The target is PutR, a transcriptional activator of PutA and PutP from Gammaproteobacteria.

Target sequence, possibly a single domain of the protein: MRRLERDGFITGYVALADAALLNANTVAFIQVLLTNTSTENLRAFNREMRALAEVESCHMVAGGFDYLIKIRCADMQHYQRFLGEKLAAIPLVAQTHTYVVIEEVKSETAIPLDNVPR

Starting minibinder sequence: SNLLILILINFPRVSEEEFERKLKKEREEAEREFERLRKRGKFRMTFIPEKIGENKYLITIIYEEIN

Predicted starting complex, target first:
């Protein structure tokens, strides 16, 4: 069941991703700081994030910023359009810090199979 | 190939005066991180602030490993 071909196909172990980082499949974590964190504004921001296909995950956090989002884009040019046209265009966004992912050491999300044996 | 770290800080709605204050803070933080990196290897830091529109600014930070 666990065979070498399964271990060899794991994309999370992309050995050298420097060129891919710049020219293909851009994954990044973005810290988002909002101008105003009223309950209504948080709800509005949540709705915006749920609607964006590039946003893989979005978590409201405690600390020096309000949200940590993970995004996946086809390349850096797609990322720049996403940032400028979709994320930073949201009036509530005061500042973003983007950390481009160099290597996804572990990021696979298992979708539970509905295995309901009776 | 050598490690390349790219950080982008976007200020989509900030006055020039406020940006100057944020720029000073971000530069100081970038320099502290650069000092940490130099303890572990040889690195070059590039720090590029730019105005990208009315009340819109971007800071690009690159740490590049060198030999």
């Amino acid at each position: 069941m666990r065979r070498l071909e399964r271990d060899g196909f794991i994309t999370g172990y992309v050995a050298l991703a420097d060129a891919a980082l710049l020219n293909a499949n851009t994954v990044a974590f973005i810290q988002v700081l909002l101008t105003n964190t009223s309950t209504e504004n948080l709800r509005a921001f949540n709705r915006e994030m749920r609607a964006l296909a590039e946003v893989e995950s979005c978590h409201m956090v405690a600390g020096g910023f309000d949200y940590l989002i993970k995004i996946r884009c086809a390349d850096m040019q797609h990322y720049q359009r996403f940032l400028g046209e979709k994320l930073a265009a949201i009036p509530l966004v005061a500042q973003t810090h983007t950390y481009v992912v160099i290597e996804e050491v572990k990021s696979e999300t298992a979708i539970p199979l509905d295995n309901v044996p009776r | 190939s050598n490690l390349l770290i790219l950080i982008l800080i976007n200020f989509p709605r900030v006055s020039e005066e406020e940006f100057e204050r944020k720029l000073k803070k971000e530069r100081e933080e970038a320099e502290r991180e650069f000092e940490r990196l130099r303890k572990r290897g040889k690195f070059r830091m590039t720090f590029i602030p730019e105005k990208i529109g009315e009340n819109k600014y971007l800071i690009t930070i690159i740490y590049e490993e060198i030999n």

Every structure and outcome here is a computed prediction, not a laboratory measurement.

Once N is changed to I at position 10 of the binder, the predicted interaction with the target is undermined. N10, in the first strand, rests against target L83 and forms a backbone hydrogen bond with target T96. The variant cannot be docked with confidence, so its contacts offer no explanation, and the starting sequence remains the working design.

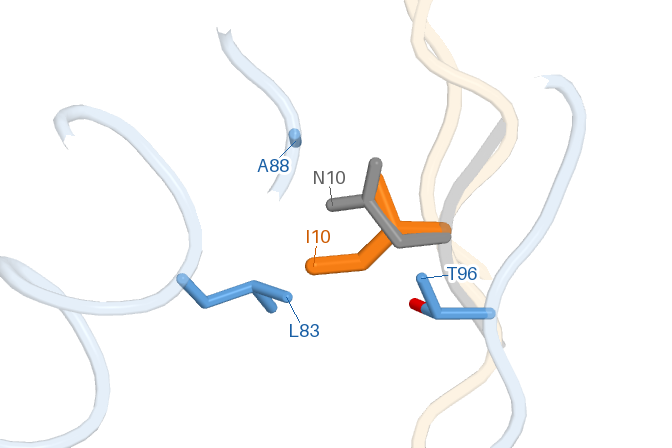
N to I at position 10, overlaid on the earlier pose near target L83, A88 and T96, with the old side chain gray, the new one orange and target residues blue. Here and below, any dashes link polar atoms that lie close in one sampled model; the description keeps to bonds found in a majority of the models.

Benchmarked against the working design, the variant with L to F at position 6 ranks lower for predicted binding. L6, in the same strand, lies against target V100. A rigid aromatic ring may fit poorly there, though no reliable pose emerges to test the idea. L6 stays.

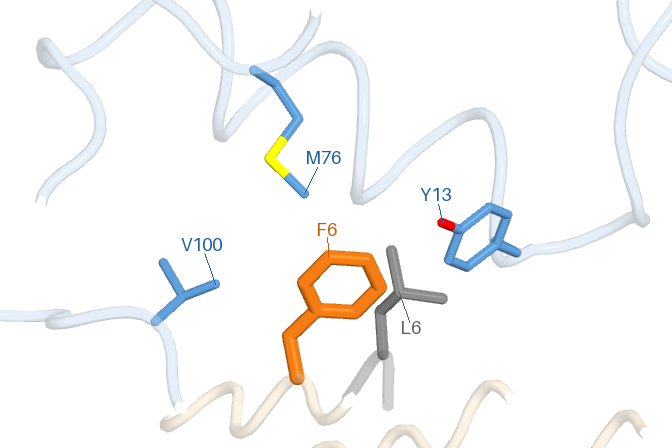
L to F at position 6, with target Y13, M76 and V100.

Upon substitution of T to I at position 60, the complex is predicted to form far more readily. T60, in the third strand, has no lasting contact with the target, whereas I60 meets the ring of target Y13. Binder I48 also reaches Y13, while binder L4 and L8 gain target A17 and I10, respectively. Replacing a hydroxyl with hydrocarbon plausibly helps this pose settle against a nonpolar patch. The variant becomes the working design.

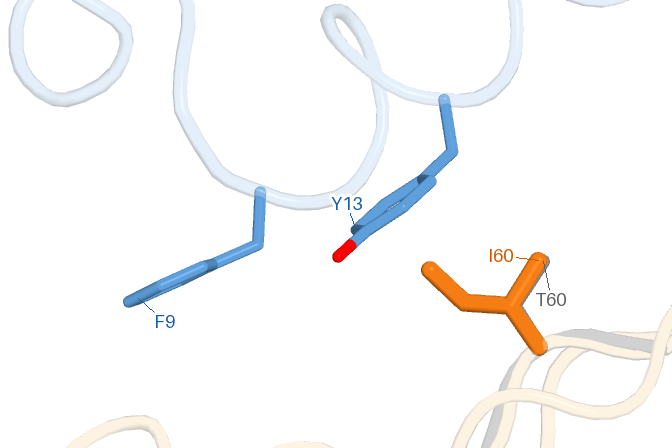
T to I at position 60 near target F9 and Y13, with the old binder overlaid on the new pose.

Once L is changed to E at position 8, the modelled interaction is severely undermined. Binder L8 nestles among target I10, Y79 and T98. E8 keeps the backbone bond to T98, hydrogen-bonds to Y79 and touches target F9, but the binder shifts, and its I48, E50 and I52 lose their hold on target Y13 and F9. While position 8 faces this largely nonpolar site, a carboxylate probably costs more than its hydrogen bond repays. L8 is retained.

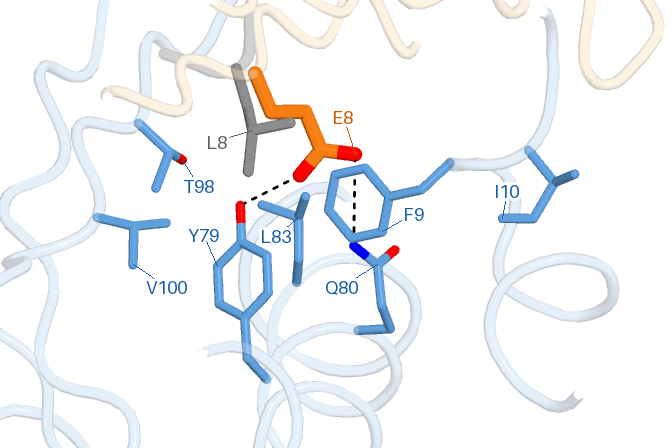
L to E at position 8, with target residues including F9, I10, Y79 and T98.

Benchmarked against the working design, the variant with I to V at position 5 ranks about equally for predicted binding. Binder I5 only grazes target I102, and the shorter V5 has no regular partner. Binder L4 also leaves target A17, apparently at little cost. The substitution is not adopted.

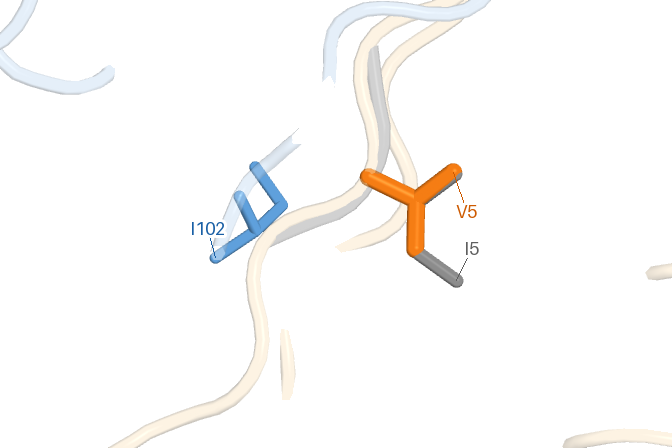
I to V at position 5, beside target I102.

Upon substitution of P to F at position 12, the complex is predicted to form less readily. Binder P12 fits against target A88, V93 and A94, while F12 lies on target Q95 and H97 in a displaced pose. Binder I7 and L8 find new partners, but L6 loses both its packing and its backbone bond with target V100. The larger ring may unsettle the strand pairing in this sequence context, and P12 stays.

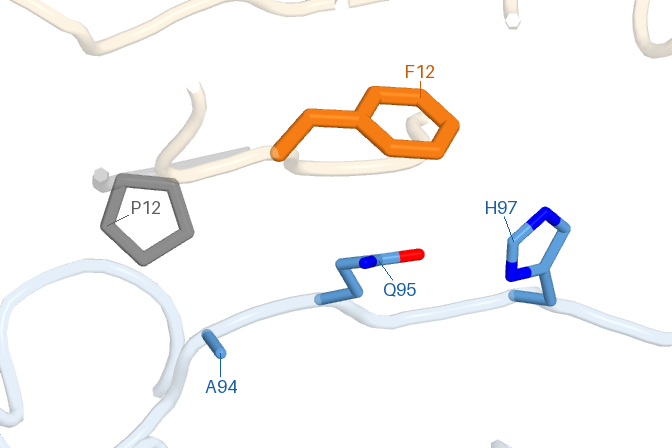
P to F at position 12 near target A94, Q95 and H97, with the old binder overlaid on the new pose.

Once I is changed to Y at position 7, the computed interaction is greatly weakened. Both side chains lie against target Y99, so the local contacts do not explain the drop. Farther away, binder I52 loses target F9 and binder I62 loses target A17, suggesting that the substitution disturbs how the other strands sit. I7 is kept.

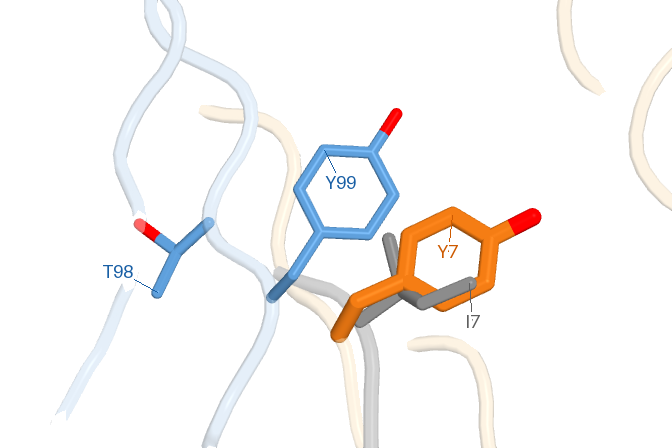
I to Y at position 7, with target T98 and Y99.

Benchmarked against the working design, the variant with L to M at position 6 ranks about equally for predicted binding. M6 preserves the packing and backbone bond with target V100 and also reaches target V14. A flexible aliphatic chain seems acceptable where the ring of F was not, but the added contact brings no evident benefit, and the working design is unchanged.

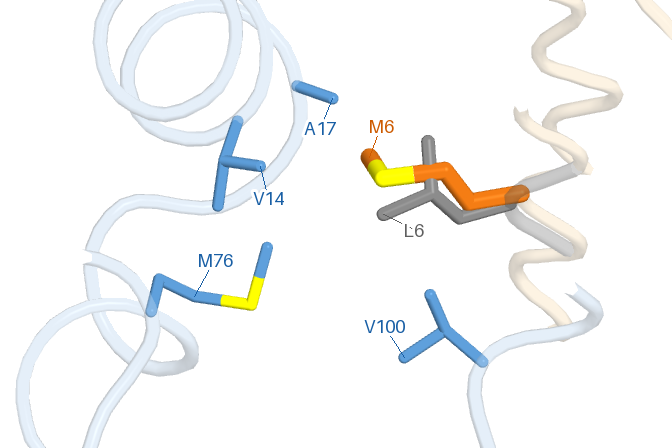
L to M at position 6, with target V14, A17, M76 and V100.

Upon three substitutions, L to Y at position 6, P to D at position 12 and L to F at position 58, the complex is predicted to form far less readily. The original residues contact target V100, the A88/V93/A94 patch and I10, respectively. The variant has no dependable pose. Crowding by the rings or a charge in a nonpolar patch could be responsible, but the effects cannot be separated. None is carried forward.

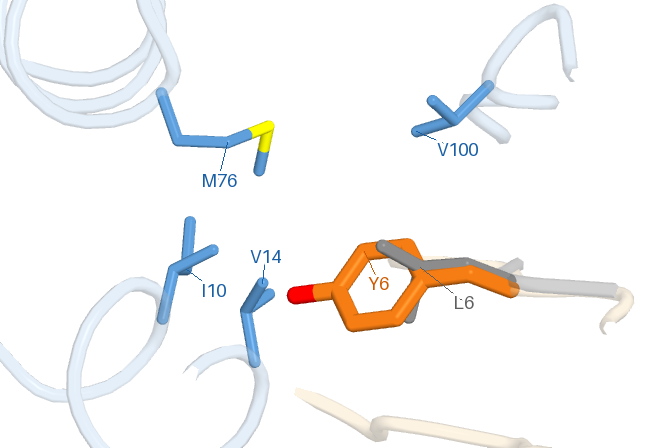
L to Y at position 6, overlaid on the earlier pose near target I10, V14, M76 and V100.

Once L is changed to Y at position 4, K to R at position 22 and I to V at position 60, the predicted interaction is sharply undermined. Y4, in a binder loop, extends from target A17 to D18 and L21. In the binder's helix, R22 hydrogen-bonds to target Q95, which K22 only brushes. V60 keeps target Y13 and adds F9. These apparent gains neither explain the loss nor single out a cause, and all three substitutions are discarded.

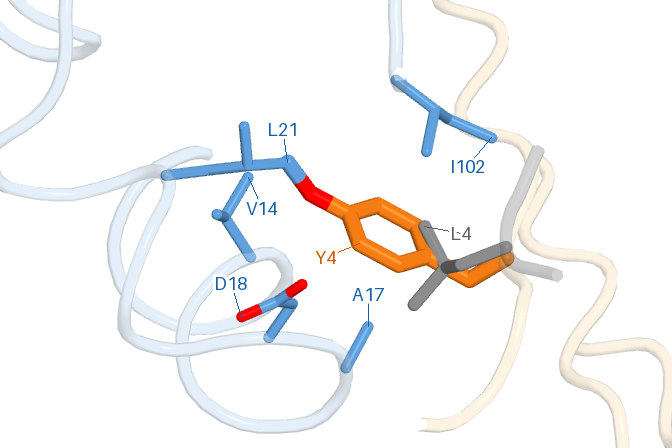
L to Y at position 4, with target A17, D18, L21 and nearby residues.

Benchmarked against the working design, the variant with L to I at position 6, L to E at position 8 and P to F at position 12 ranks higher for predicted binding. The pose shifts: position 6 moves from target V100 to I102, position 8 leaves its nonpolar site for target Y99, and position 12 moves to target Q95. Binder I7 takes over the packing and backbone bond with V100.

This suggests that the strand pairing has slipped by one residue. Because side chains alternate between the faces of a strand, such a change of register gives each a different environment. That could explain why E8 and F12, each unfavorable alone, are accommodated together with I6. Credit belongs to the combination, which becomes the working design.

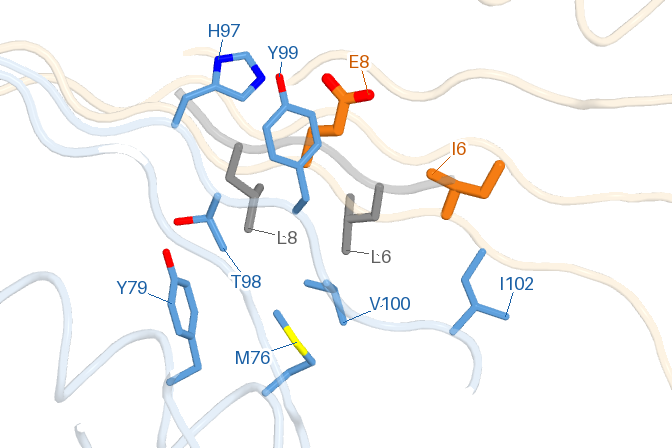
L to E at position 8 and L to I at position 6, with target residues including Y79, Y99, V100 and I102.

Upon substitution of E to F at position 8, the complex is predicted to form far less readily. F8 keeps the contact with target Y99 and adds T98, but binder I7 and I9 lose their backbone bonds to target V100 and T98. Binder N10 now bonds to the T98 backbone. A hydrophobic residue at position 8 may pull the strand out of its new register, which E8 could help to specify. E8 stays.

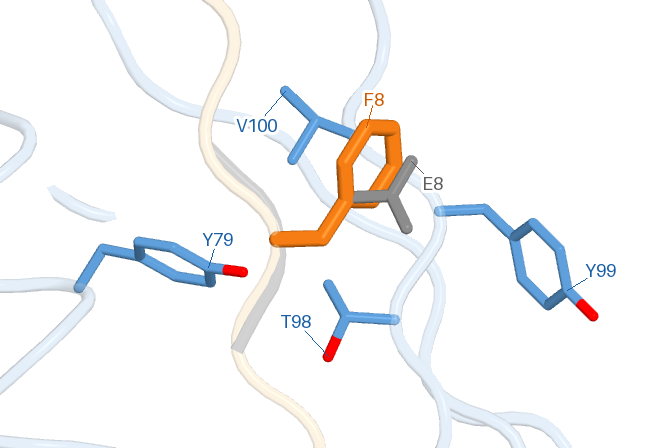
E to F at position 8 near target Y79, T98, Y99 and V100, with the old binder overlaid on the new pose.

Once N is changed to I at position 10 in this background, the predicted interaction is strengthened. Binder N10 now touches and hydrogen-bonds to target H97. I10 keeps the packing, and binder E8 gains a hydrogen bond to H97. The strand-favoring isoleucine may steady the pairing while leaving the histidine to E8. The same substitution was unfavorable when position 10 faced target L83, so its value appears to depend on the register. I10 joins the working design.

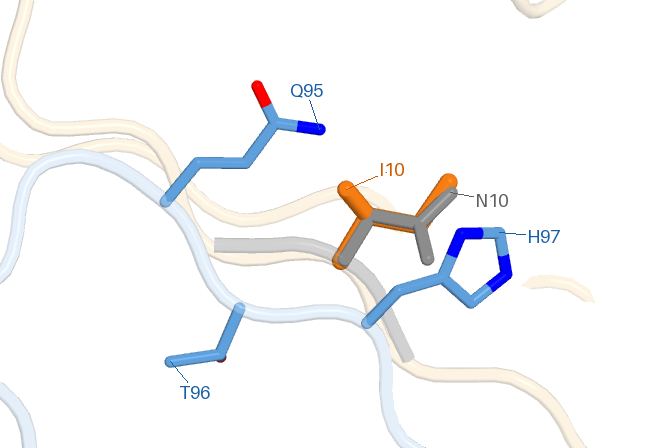
N to I at position 10 near target Q95, T96 and H97, with the old binder overlaid on the new pose.

Benchmarked against the working design, the variant with I to V at position 10 ranks about equally for predicted binding. V10 still rests on target H97, although binder R13 loses its hydrogen bond to the backbone of target P91. Either β-branched side chain seems adequate, and I10 is retained.

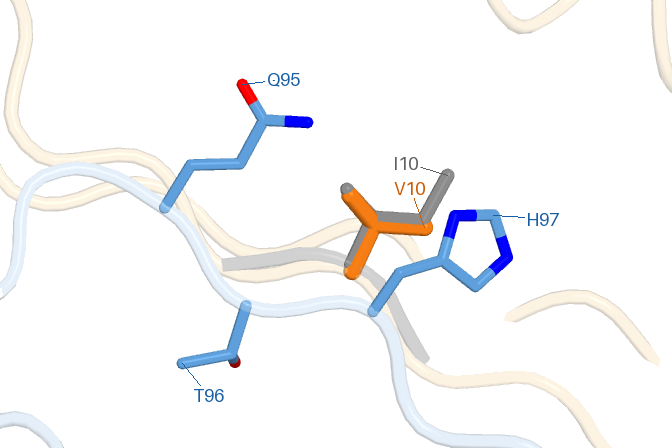
I to V at position 10, with target Q95, T96 and H97.

Upon substitution of I to T at position 60, the complex is predicted to form about as readily. The contact of position 60 with target Y13 disappears, yet the large earlier gain is not reversed. The rearranged interface probably depends less on this residue. The working design keeps I60.

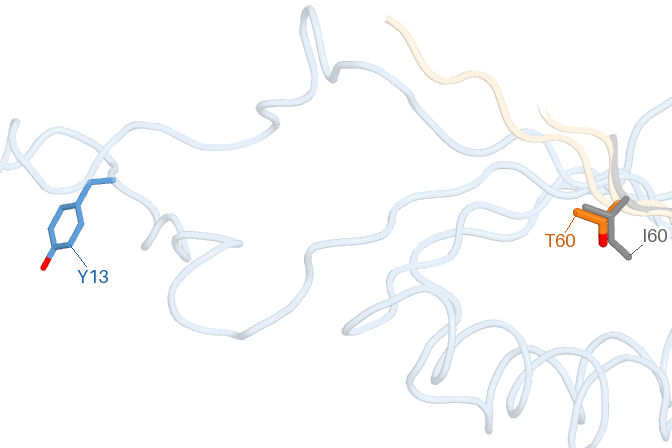
I to T at position 60, beside target Y13.

Once L is changed to G at position 4, the modelled interaction is essentially preserved. Binder L4 leans on target I102, and glycine, lacking a side chain, gives up that contact. This loop position appears peripheral, and L4 stays.

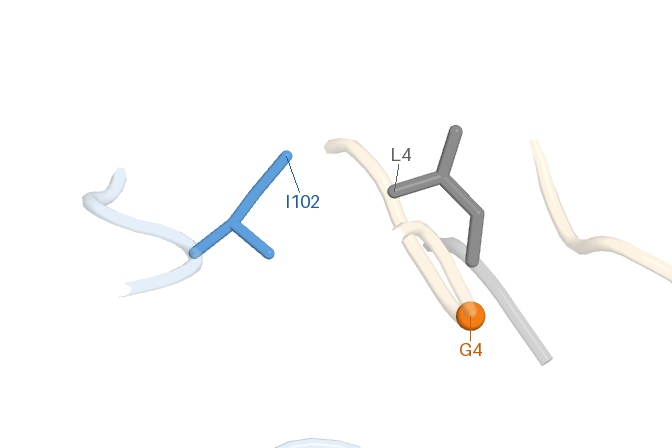
L to G at position 4, beside target I102.

The best design overall carries T to I at position 60, L to I at position 6, L to E at position 8, P to F at position 12 and N to I at position 10. It has a confidently modelled interface and ranks far above the start for predicted binding.

Final sequence: SNLLIIIEIIFFRVSEEEFERKLKKEREEAEREFERLRKRGKFRMTFIPEKIGENKYLIIIIYEEIN

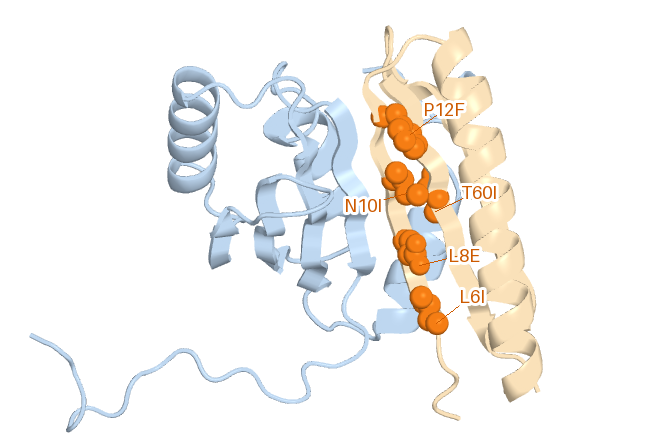
The final complex, with the target pale blue, the binder pale orange and side chains that differ from the start as orange spheres.

Against PutR, the predictions favor a binder strand that pairs with the target strand running from A94 to V100. In the best design, binder I7, I9, F11 and R13 make backbone bonds to target V100, T98, T96 and A94, respectively. The first three offer hydrophobic side chains: I7 to target A17 and V100, I9 to Y79, and F11 to the region around A88 and V93. Binder R13 also hydrogen-bonds to the backbone of the target's A88 to V93 loop. Positions 9, 11 and 13 were never varied, so their roles rest on the modelled structure alone.

On the strand's other face, the predictions favor E at position 8 and I or V at position 10, both beside target H97, in the company of I6 and F12. Binder I52, L58, I60 and I62 add nonpolar cover over target F9, L83 and Y13, although the side chains at positions 60 and 4 can each be reduced at little predicted cost in the final pose.

The predictions disfavor F at position 8 in the final register and, in the original one, aromatic rings at positions 6 and 7 or the lone introduction of E8, I10 or F12. Above all, they favor side chains that suit the register the strand adopts, since added contacts alone do not reliably improve a design.